# A helical minibinder against a DUF2203 protein

The surface this minibinder covers is mostly helical, with exposed aromatic and aliphatic side chains, several charged ones, and flanking loops and strands. It belongs to a DUF2203 domain-containing protein from Gemmatimonadota, and the 81-residue binder meets it mainly with its first and third helices.

Target sequence: MKIFTLGEANGALPLVRRIVADVRDEYDAWRQVMARYEIIAAGTRAYLGEDPHEVALRQELAERATRLDGLLEEIRAIGCELKDFELGLVDFYALLDDRLVFLCWRLGEPRIEYWHEVDAGVAGRQPVNQTQFPGILP

Starting binder: MSESGKELAEFYEEADELVEEYDREEEEGDDGVDEILEKLEELADEAEEKLEKGDPTYLLMVYYLYVIIEFRRRRRRRRRR

Predicted structure:
């Protein structure tokens, strides 16, 4: 488990932002293919044997899911946790007065500006300030 | 490197093999198709266990497997009429 200072987390953010945007895009694409697959599955025609259209959609779903898994591994390798695919919520472990907390960032935010208790989630977000996190001058 | 247990790619490979087997058996008179559906359901249960560990990718796998299974159940119900 990597513990981030606010500076380290913000320093990782350009890379994290790119990966999280790719996760969101790949997830959206996967959902669109699944919707097409569900239309075929809901159809009233009896169809025996292999349907090449269904096969192609199954293969695309698997390929996109494999790419998504690779992106999630990249996030884990940085040491942060992606909490929500659609919102692009990412948590970084940090210390506040010797207590483990999350620095919290959401896709679309320009920098890390919030923290929350490890069990509170985004609903418990509080603004960071320089006196709370090491390496930040008032 | 992946941890112990089945990786996501292995779930897709197994699902694809079972679906191909199902469709082949269905064309040939379908004595084994119910057993293949049971194997697909077991695979979905395994994916649900992975999902409980907090990896949201397994939500995609669970949904995918349920749609595949229901598609085949609907075809089977129509043929049994």
């Amino acid at each position: 488990m990597k513990i981030f200072t606010l500076g380290e987390a913000n320093g990782a953010l350009p890379l994290v932002r790119r990966i999280v945007a790719d996760v969101r895009d790949e997830y959206d694409a996967w959902r669109q293919v699944m919707a097409r697959y569900e239309i075929i599955a809901a159809g009233t025609r009896a169809y025996l044997g292999e349907d090449p259209h269904e096969v192609a959609l199954r293969q695309e779903l698997a390929e996109r899911a494999t790419r998504l898994d690779g992106l999630l591994e990249e996030i884990r390798a940085i040491g942060c946790e992606l909490k929500d695919f659609e919102l692009g919520l990412v948590d970084f472990y940090a210390l506040l007065d010797d207590r483990l907390v999350f620095l919290c960032w959401r896709l679309g935010e320009p920098r890390i500006e919030y923290w929350h208790e490890v069990d509170a989630g985004v609903a418990g977000r509080q603004p960071v300030n320089q006196t709370q996190f090491p390496g930040i001058l008032p | 490197m992946s941890e112990s247990g089945k990786e996501l790619a292995e779930f897709y490979e197994e699902a694809d093999e079972l679906v191909e087997e199902y469709d082949r058996e269905e064309e040939e008179g379908d004595d084994g198709v119910d057993e293949i559906l049971e194997k697909l359901e077991e695979l979905a249960d395994e994916a649900e266990e992975k999902l409980e560990k907090g990896d949201p990718t397994y939500l995609l796998m669970v949904y995918y497997l349920y749609v595949i299974i229901e598609f085949r159940r609907r075809r089977r119900r129509r043929r049994r009429r």

All structures and effects described here come from computation, not experiment. Each step makes one or more substitutions in the parent sequence, the best binder so far, and is compared with it.

## The start of helix 3 and its neighbours

The first step, L60A, shortens a leucine lying against the target's Tyr27 and Trp30. Predicted binding is sharply reduced. The variant cannot be placed on the target with any confidence, which suggests that the leucine anchors the helix on these aromatic rings.

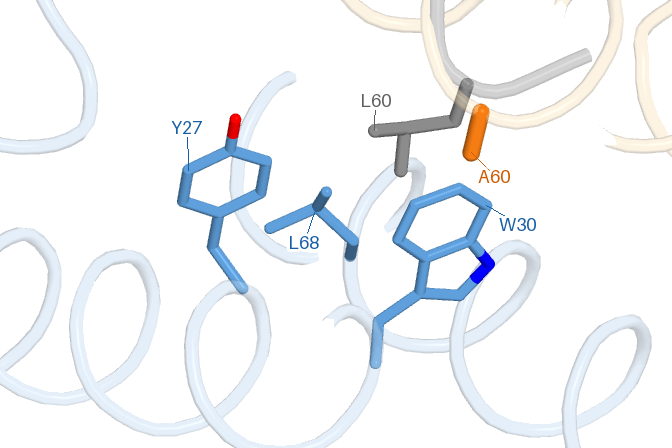
L60A, overlaid on the earlier pose near target Tyr27, Trp30 and Leu68, with the old side chain gray, the new one orange and target residues blue. Throughout, dashed lines are the polar contacts of just the one model drawn; the description keeps to bonds found in a majority of the models.

P56L replaces a proline that touches the target's Phe85. The variant comes out far ahead in the prediction and becomes the parent sequence. Leu56 reaches target Lys83 as well as Phe85, and the binder's Leu59 now also meets Phe85. The longer side chain probably buries more of this hydrophobic edge.

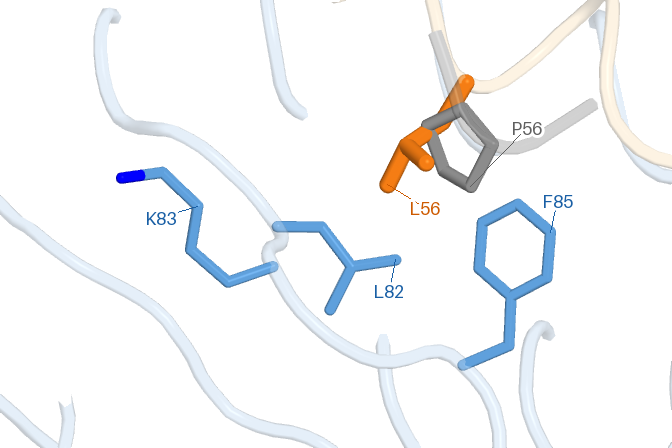
P56L beside target Leu82, Lys83 and Phe85.

L56I then exchanges that leucine, on target Lys83 and Phe85, for its isomer. Predicted binding is essentially unchanged, and leucine stays. Isoleucine keeps both partners, so the branch point seems to matter little.

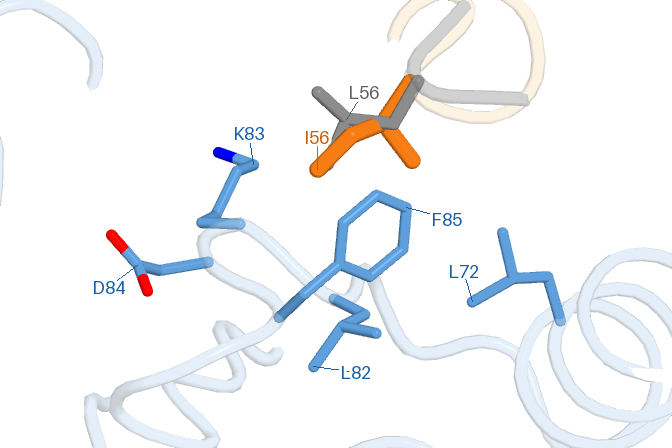
L56I with target Leu72, Lys83 and Phe85.

The next step combines E26V, L56E and R75Q. In the parent sequence, Glu26 touches target Leu48, Leu56 covers Lys83 and Phe85, and Arg75 hydrogen-bonds to the Gly49 backbone. The combination underperforms badly in silico. Val26 touches target Leu48 and Gly49, and Gln75 bonds to the Tyr47 backbone, but Glu56 finds no lasting partner, and binder Leu59 and Leu60 leave Phe85. A charge at that hydrophobic edge is a plausible cause, though it is not tested alone.

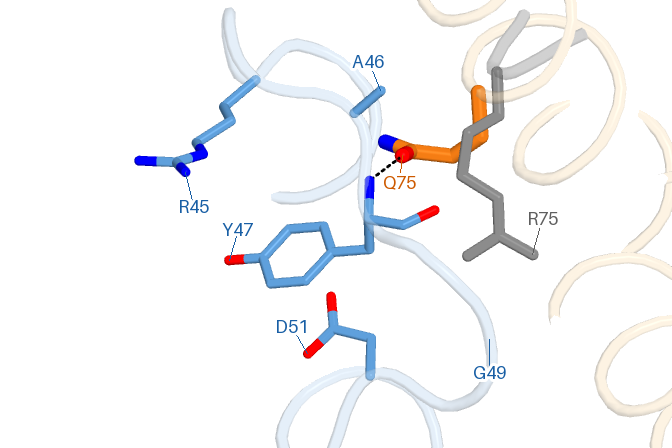
R75Q near target Arg45, Tyr47 and Gly49.

## The helical face around target Arg58

Y64A removes a ring that rests on target Arg58 and Leu61. Predicted binding is reduced. Alanine only grazes target Met34, and the binder's Phe71 loses several contacts. A methyl group is probably too little to fill this space.

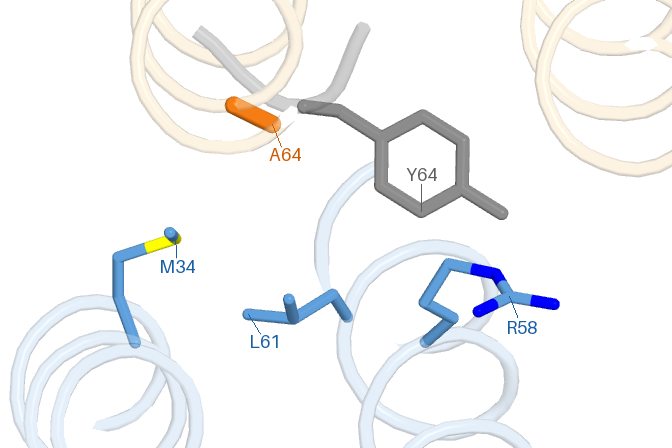
Y64A among target Met34, Arg58 and Leu61.

One turn along, V67Y enlarges a valine sitting on target Met34 and Tyr37. The prediction scarcely moves, so valine remains. Tyrosine touches the same residues, apparently finding room but no additional grip.

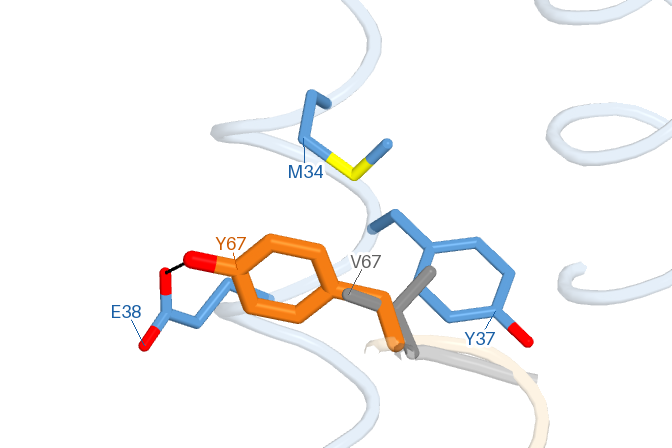
V67Y against target Met34, Tyr37 and Glu38.

On helix 1, D16R reverses the charge of an aspartate that forms a salt bridge with target Arg58. This variant falls far behind in the prediction. Arg16 holds no consistent contact, and binder Asp23 leaves target Gly49 and Glu50. The likely cost is an attractive pair replaced by neighbouring positive charges.

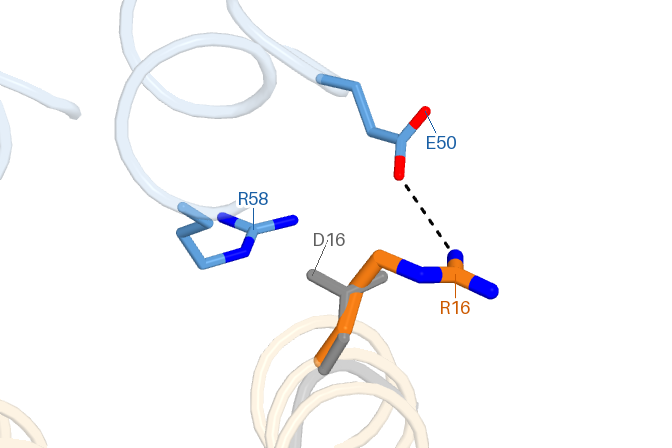
D16R near target Glu50 and Arg58, with the old binder overlaid on the new pose.

E26I, L60H and F71S arrive together. Glu26 touches target Leu48; Leu60 now nestles among Tyr27, Trp30, Ala65, Leu68 and Phe85; and Phe71 lies on Tyr37, Ile40, Ala41 and Glu54. Predicted binding drops steeply. The binder shifts, Ile26 loses touch, His60 keeps only target Trp30 and Ala65, and Ser71 only Ala41. A polar ring in the hydrophobic pocket would fit the lesson of L60A, but the other changes may contribute.

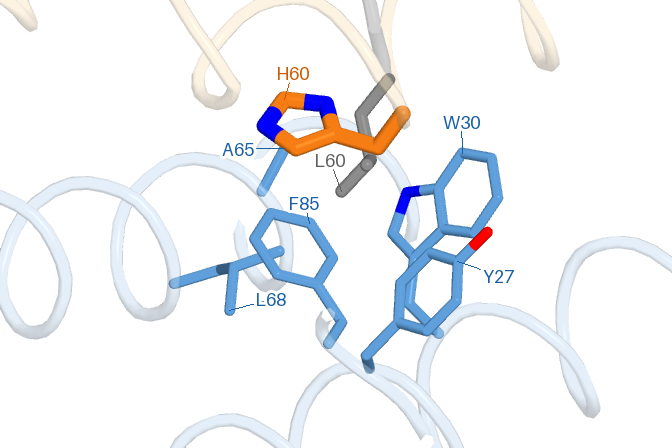
L60H amid target Tyr27, Trp30, Ala65, Leu68 and Phe85.

Another step joins V19A, F71I and R74A. Val19 leans on target Arg58, Phe71 has the partners just described, and Arg74 hydrogen-bonds to the Ala41 backbone. The result is a large predicted loss. Neither alanine maintains a contact, and Ile71 retains only target Tyr37 and Ala41. The lost hydrogen bond and thinner packing may add up, but their shares cannot be separated.

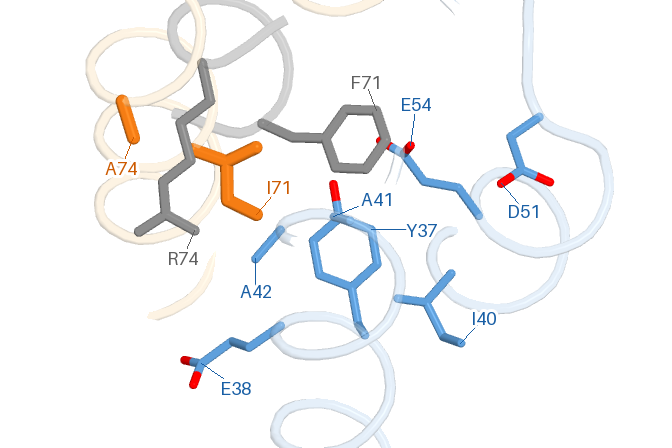
F71I and R74A near target Tyr37, Ile40, Ala41 and Glu54.

## Along helix 1

Y12F takes the hydroxyl off a tyrosine lying over target Ala62 and Ala65. It outperforms the parent sequence in silico and takes its place. Phe12 keeps both alanines and adds target Leu61. Presumably the plain ring settles more easily on this nonpolar patch, with no hydroxyl to satisfy.

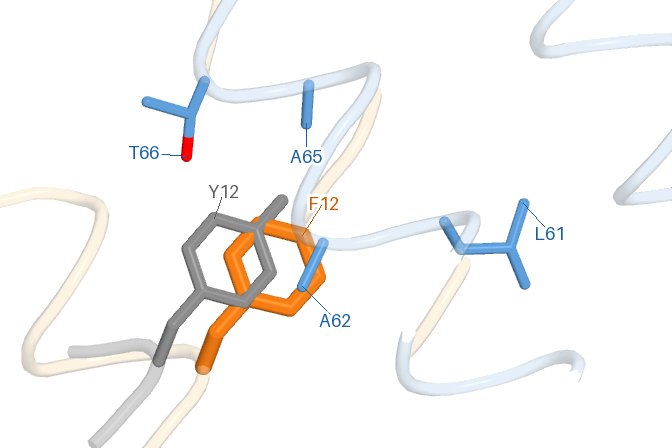
Y12F over target Leu61, Ala62 and Ala65.

E20Q neutralizes a glutamate close to the like-charged Glu50 of the target. Predicted binding stays about level, and Glu20 is kept. Glutamine just brushes target Glu50 and Arg58; perhaps solvent already screens the repulsion.

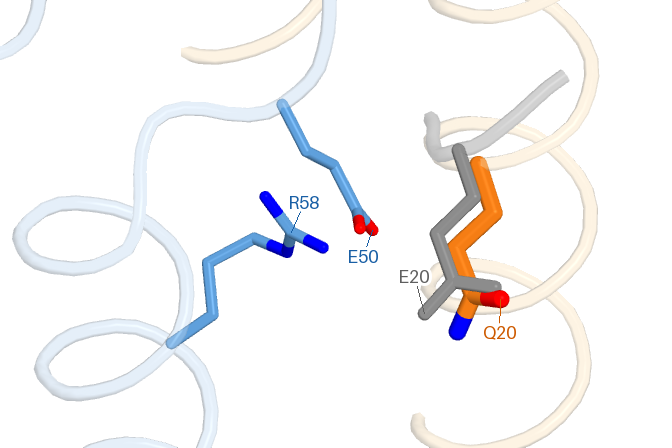
E20Q near target Glu50 and Arg58.

Next come L8E, F12Y and E26D, where Leu8 touches target Ala65 and Asp69, Phe12 covers Leu61, Ala62 and Ala65, and Glu26 meets Leu48. Together they come out well behind in the prediction. Glu8 sits against the like-charged target Asp69, Tyr12 keeps only Ala65, and Asp26 loses contact. Restoring tyrosine undoes the earlier gain, and the acid pair probably adds to the cost.

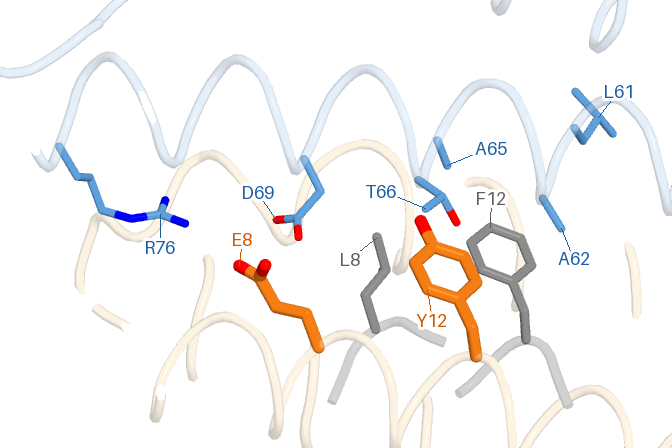
F12Y and L8E along target Leu61, Ala65 and Asp69.

## Both ends of helix 3

R72M replaces an arginine that forms a salt bridge with target Glu54 while lying near target Arg58. Predicted binding is reduced. Methionine engages neither, so the bridge seems worth more than the nearby positive charge costs.

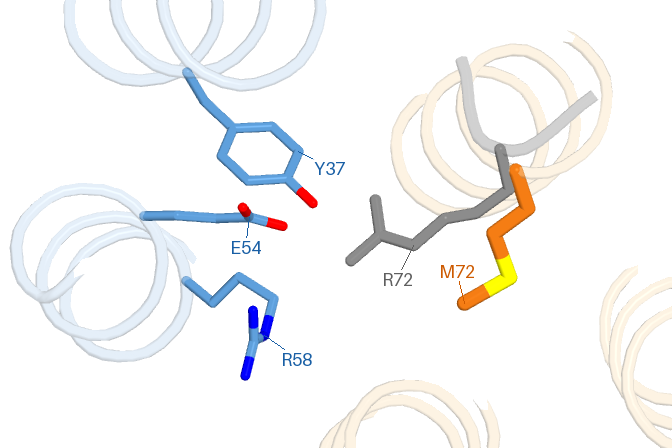
R72M near target Tyr37, Glu54 and Arg58.

The following step makes L8M, L56Y and T57R. Leu8 contacts target Ala65 and Asp69, Leu56 now rests on Leu82 and Phe85, and Thr57 hydrogen-bonds to Asp69. This set underperforms by a wide margin in silico. Met8 loses target Ala65, and Tyr56 trades Leu82 for Asp84. Arg57 forms a salt bridge with target Asp69 and touches Leu72, but also approaches Arg76. Crowding or repulsion may outweigh the new bridge, with no single substitution clearly responsible.

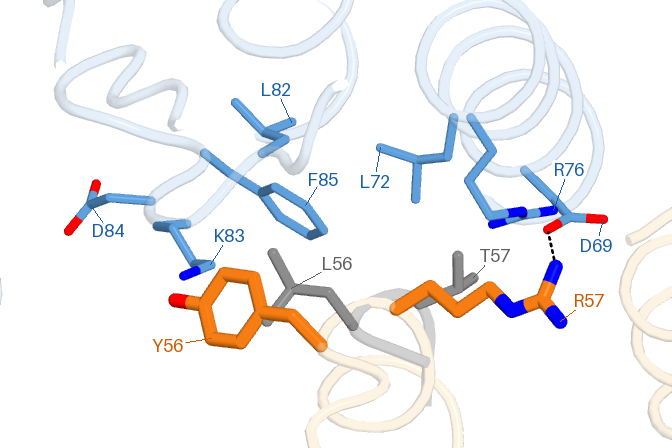
T57R and L56Y near target Asp69, Arg76, Asp84 and Phe85.

F71I is now tried alone, with the ring lying on target Glu38, Ala41 and Ala42. Predicted binding is much the same, and phenylalanine stays. Ile71 touches only Ala41, so the ring appears dispensable. The earlier combination containing F71I therefore probably owed its loss to its other substitutions or their interplay.

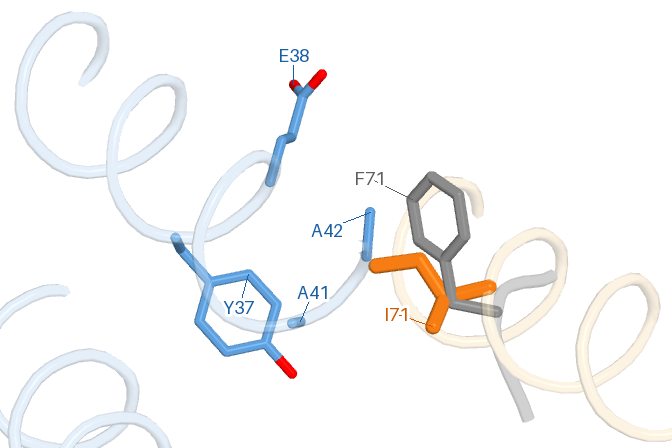
F71I beside target Glu38, Ala41 and Ala42.

E26L, L56A and F71W alter the glutamate on target Leu48, the leucine on Leu82 and Phe85, and the ring on Glu38, Ala41 and Ala42. The variant comes out behind in the prediction. Leu26 has no stable contact, Ala56 keeps only target Phe85, and Trp71 covers the two alanines. Lost bulk at position 56 is a reasonable suspect, given P56L, though it is not isolated here.

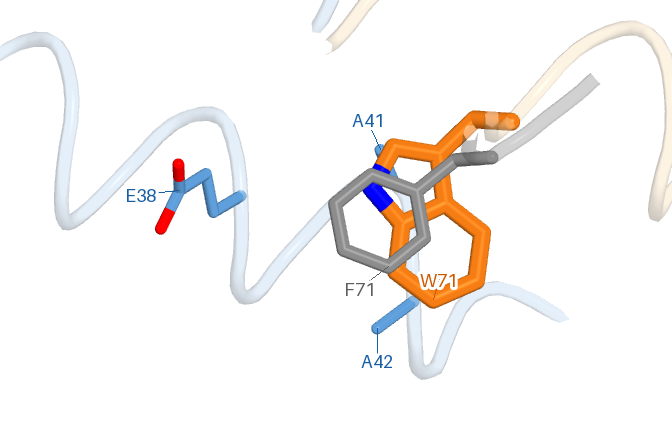
F71W over target Glu38, Ala41 and Ala42.

F71L puts leucine in place of the same ring on target Glu38, Ala41 and Ala42. It neither gains nor loses appreciably in silico and is not adopted. Leu71 touches just Ala42, again suggesting an undemanding site.

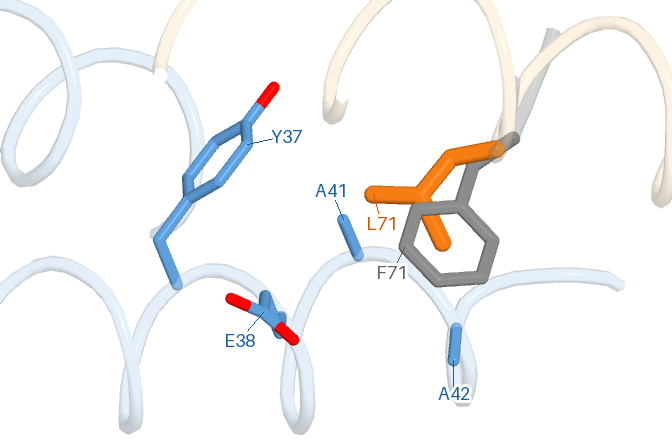
F71L with target Glu38, Ala41 and Ala42.

R72L returns to the arginine paired with target Glu54 near Arg58. It underperforms in silico. Like methionine, leucine finds no lasting partner, which strengthens the case that the charge matters.

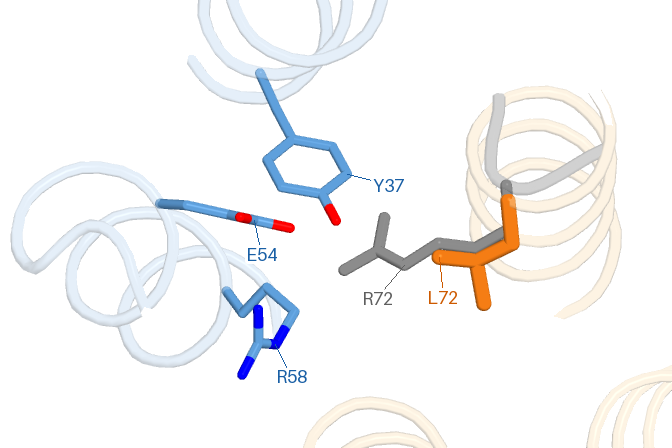
R72L near target Tyr37, Glu54 and Arg58.

## The face around target Trp30 and Met34

V19A, Y63M and Y64V form one step. Val19 touches target Arg58; Tyr63 lies on Trp30 and Met34 and hydrogen-bonds to Glu38; and Tyr64 rests on Arg58 and Leu61. Predicted binding is improved, and all three are retained. Ala19 hardly reaches target Arg58, Met63 keeps Trp30, and Val64 fits against Trp30, Met34 and Leu61. Binder Ser4 and Gly5 gain hydrogen bonds to target Asp69, while Thr57 loses its own. Smaller side chains may let the helices seat better, with valine supplying bulk that Ala64 lacks, but the credit belongs to the set.

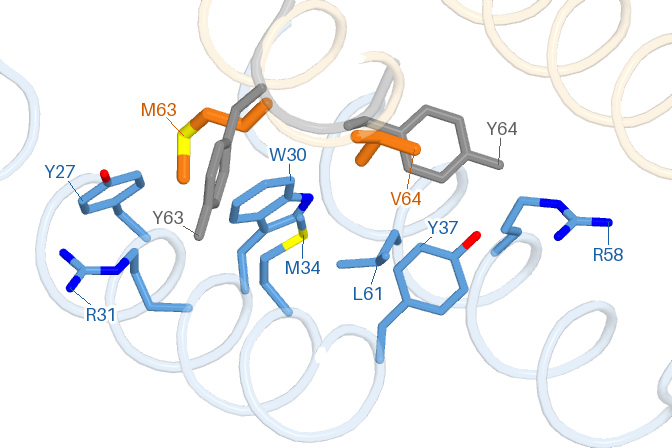
Y64V and Y63M against target Trp30, Met34 and Leu61.

## What the target favors

This design is the best of the run, far ahead of the start in the prediction and with a confidently modelled interface. It carries Y12F, V19A, P56L, Y63M and Y64V.

Final binder: MSESGKELAEFFEEADELAEEYDREEEEGDDGVDEILEKLEELADEAEEKLEKGDLTYLLMVMVLYVIIEFRRRRRRRRRR

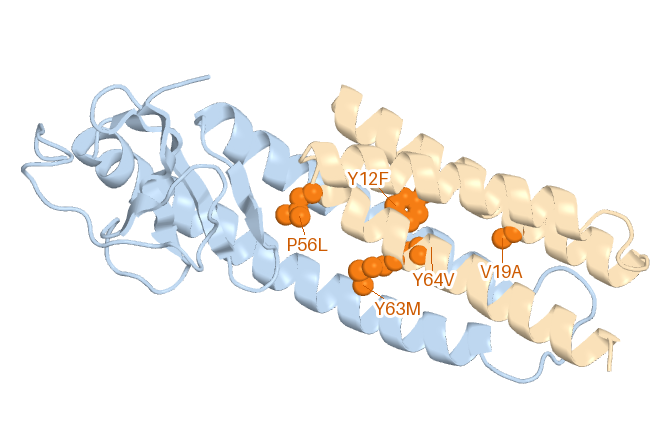
The final complex, with the target pale blue, the binder pale orange and side chains that differ from the start as orange spheres.

The predictions favor a hydrophobic centre: leucine at binder position 60 against target Tyr27 and Trp30, leucine or isoleucine at 56 beside Phe85, and phenylalanine at 12 over Leu61, Ala62 and Ala65. Position 64 seems to need more than alanine, and valine serves in company with Met63 and Ala19. Around this centre they favor complementary charges, with binder Asp16 facing target Arg58 and binder Arg72 facing target Glu54. Binder positions 20, 67 and 71 tolerate the single substitutions tried, without predicted gain.

The changes to avoid are alanine at binder position 60 or 64, a positive charge at 16, and a hydrophobic replacement at 72. Acids at 8 or 56 and histidine at 60 also look unfavorable in the predictions, although that evidence comes only from combined substitutions.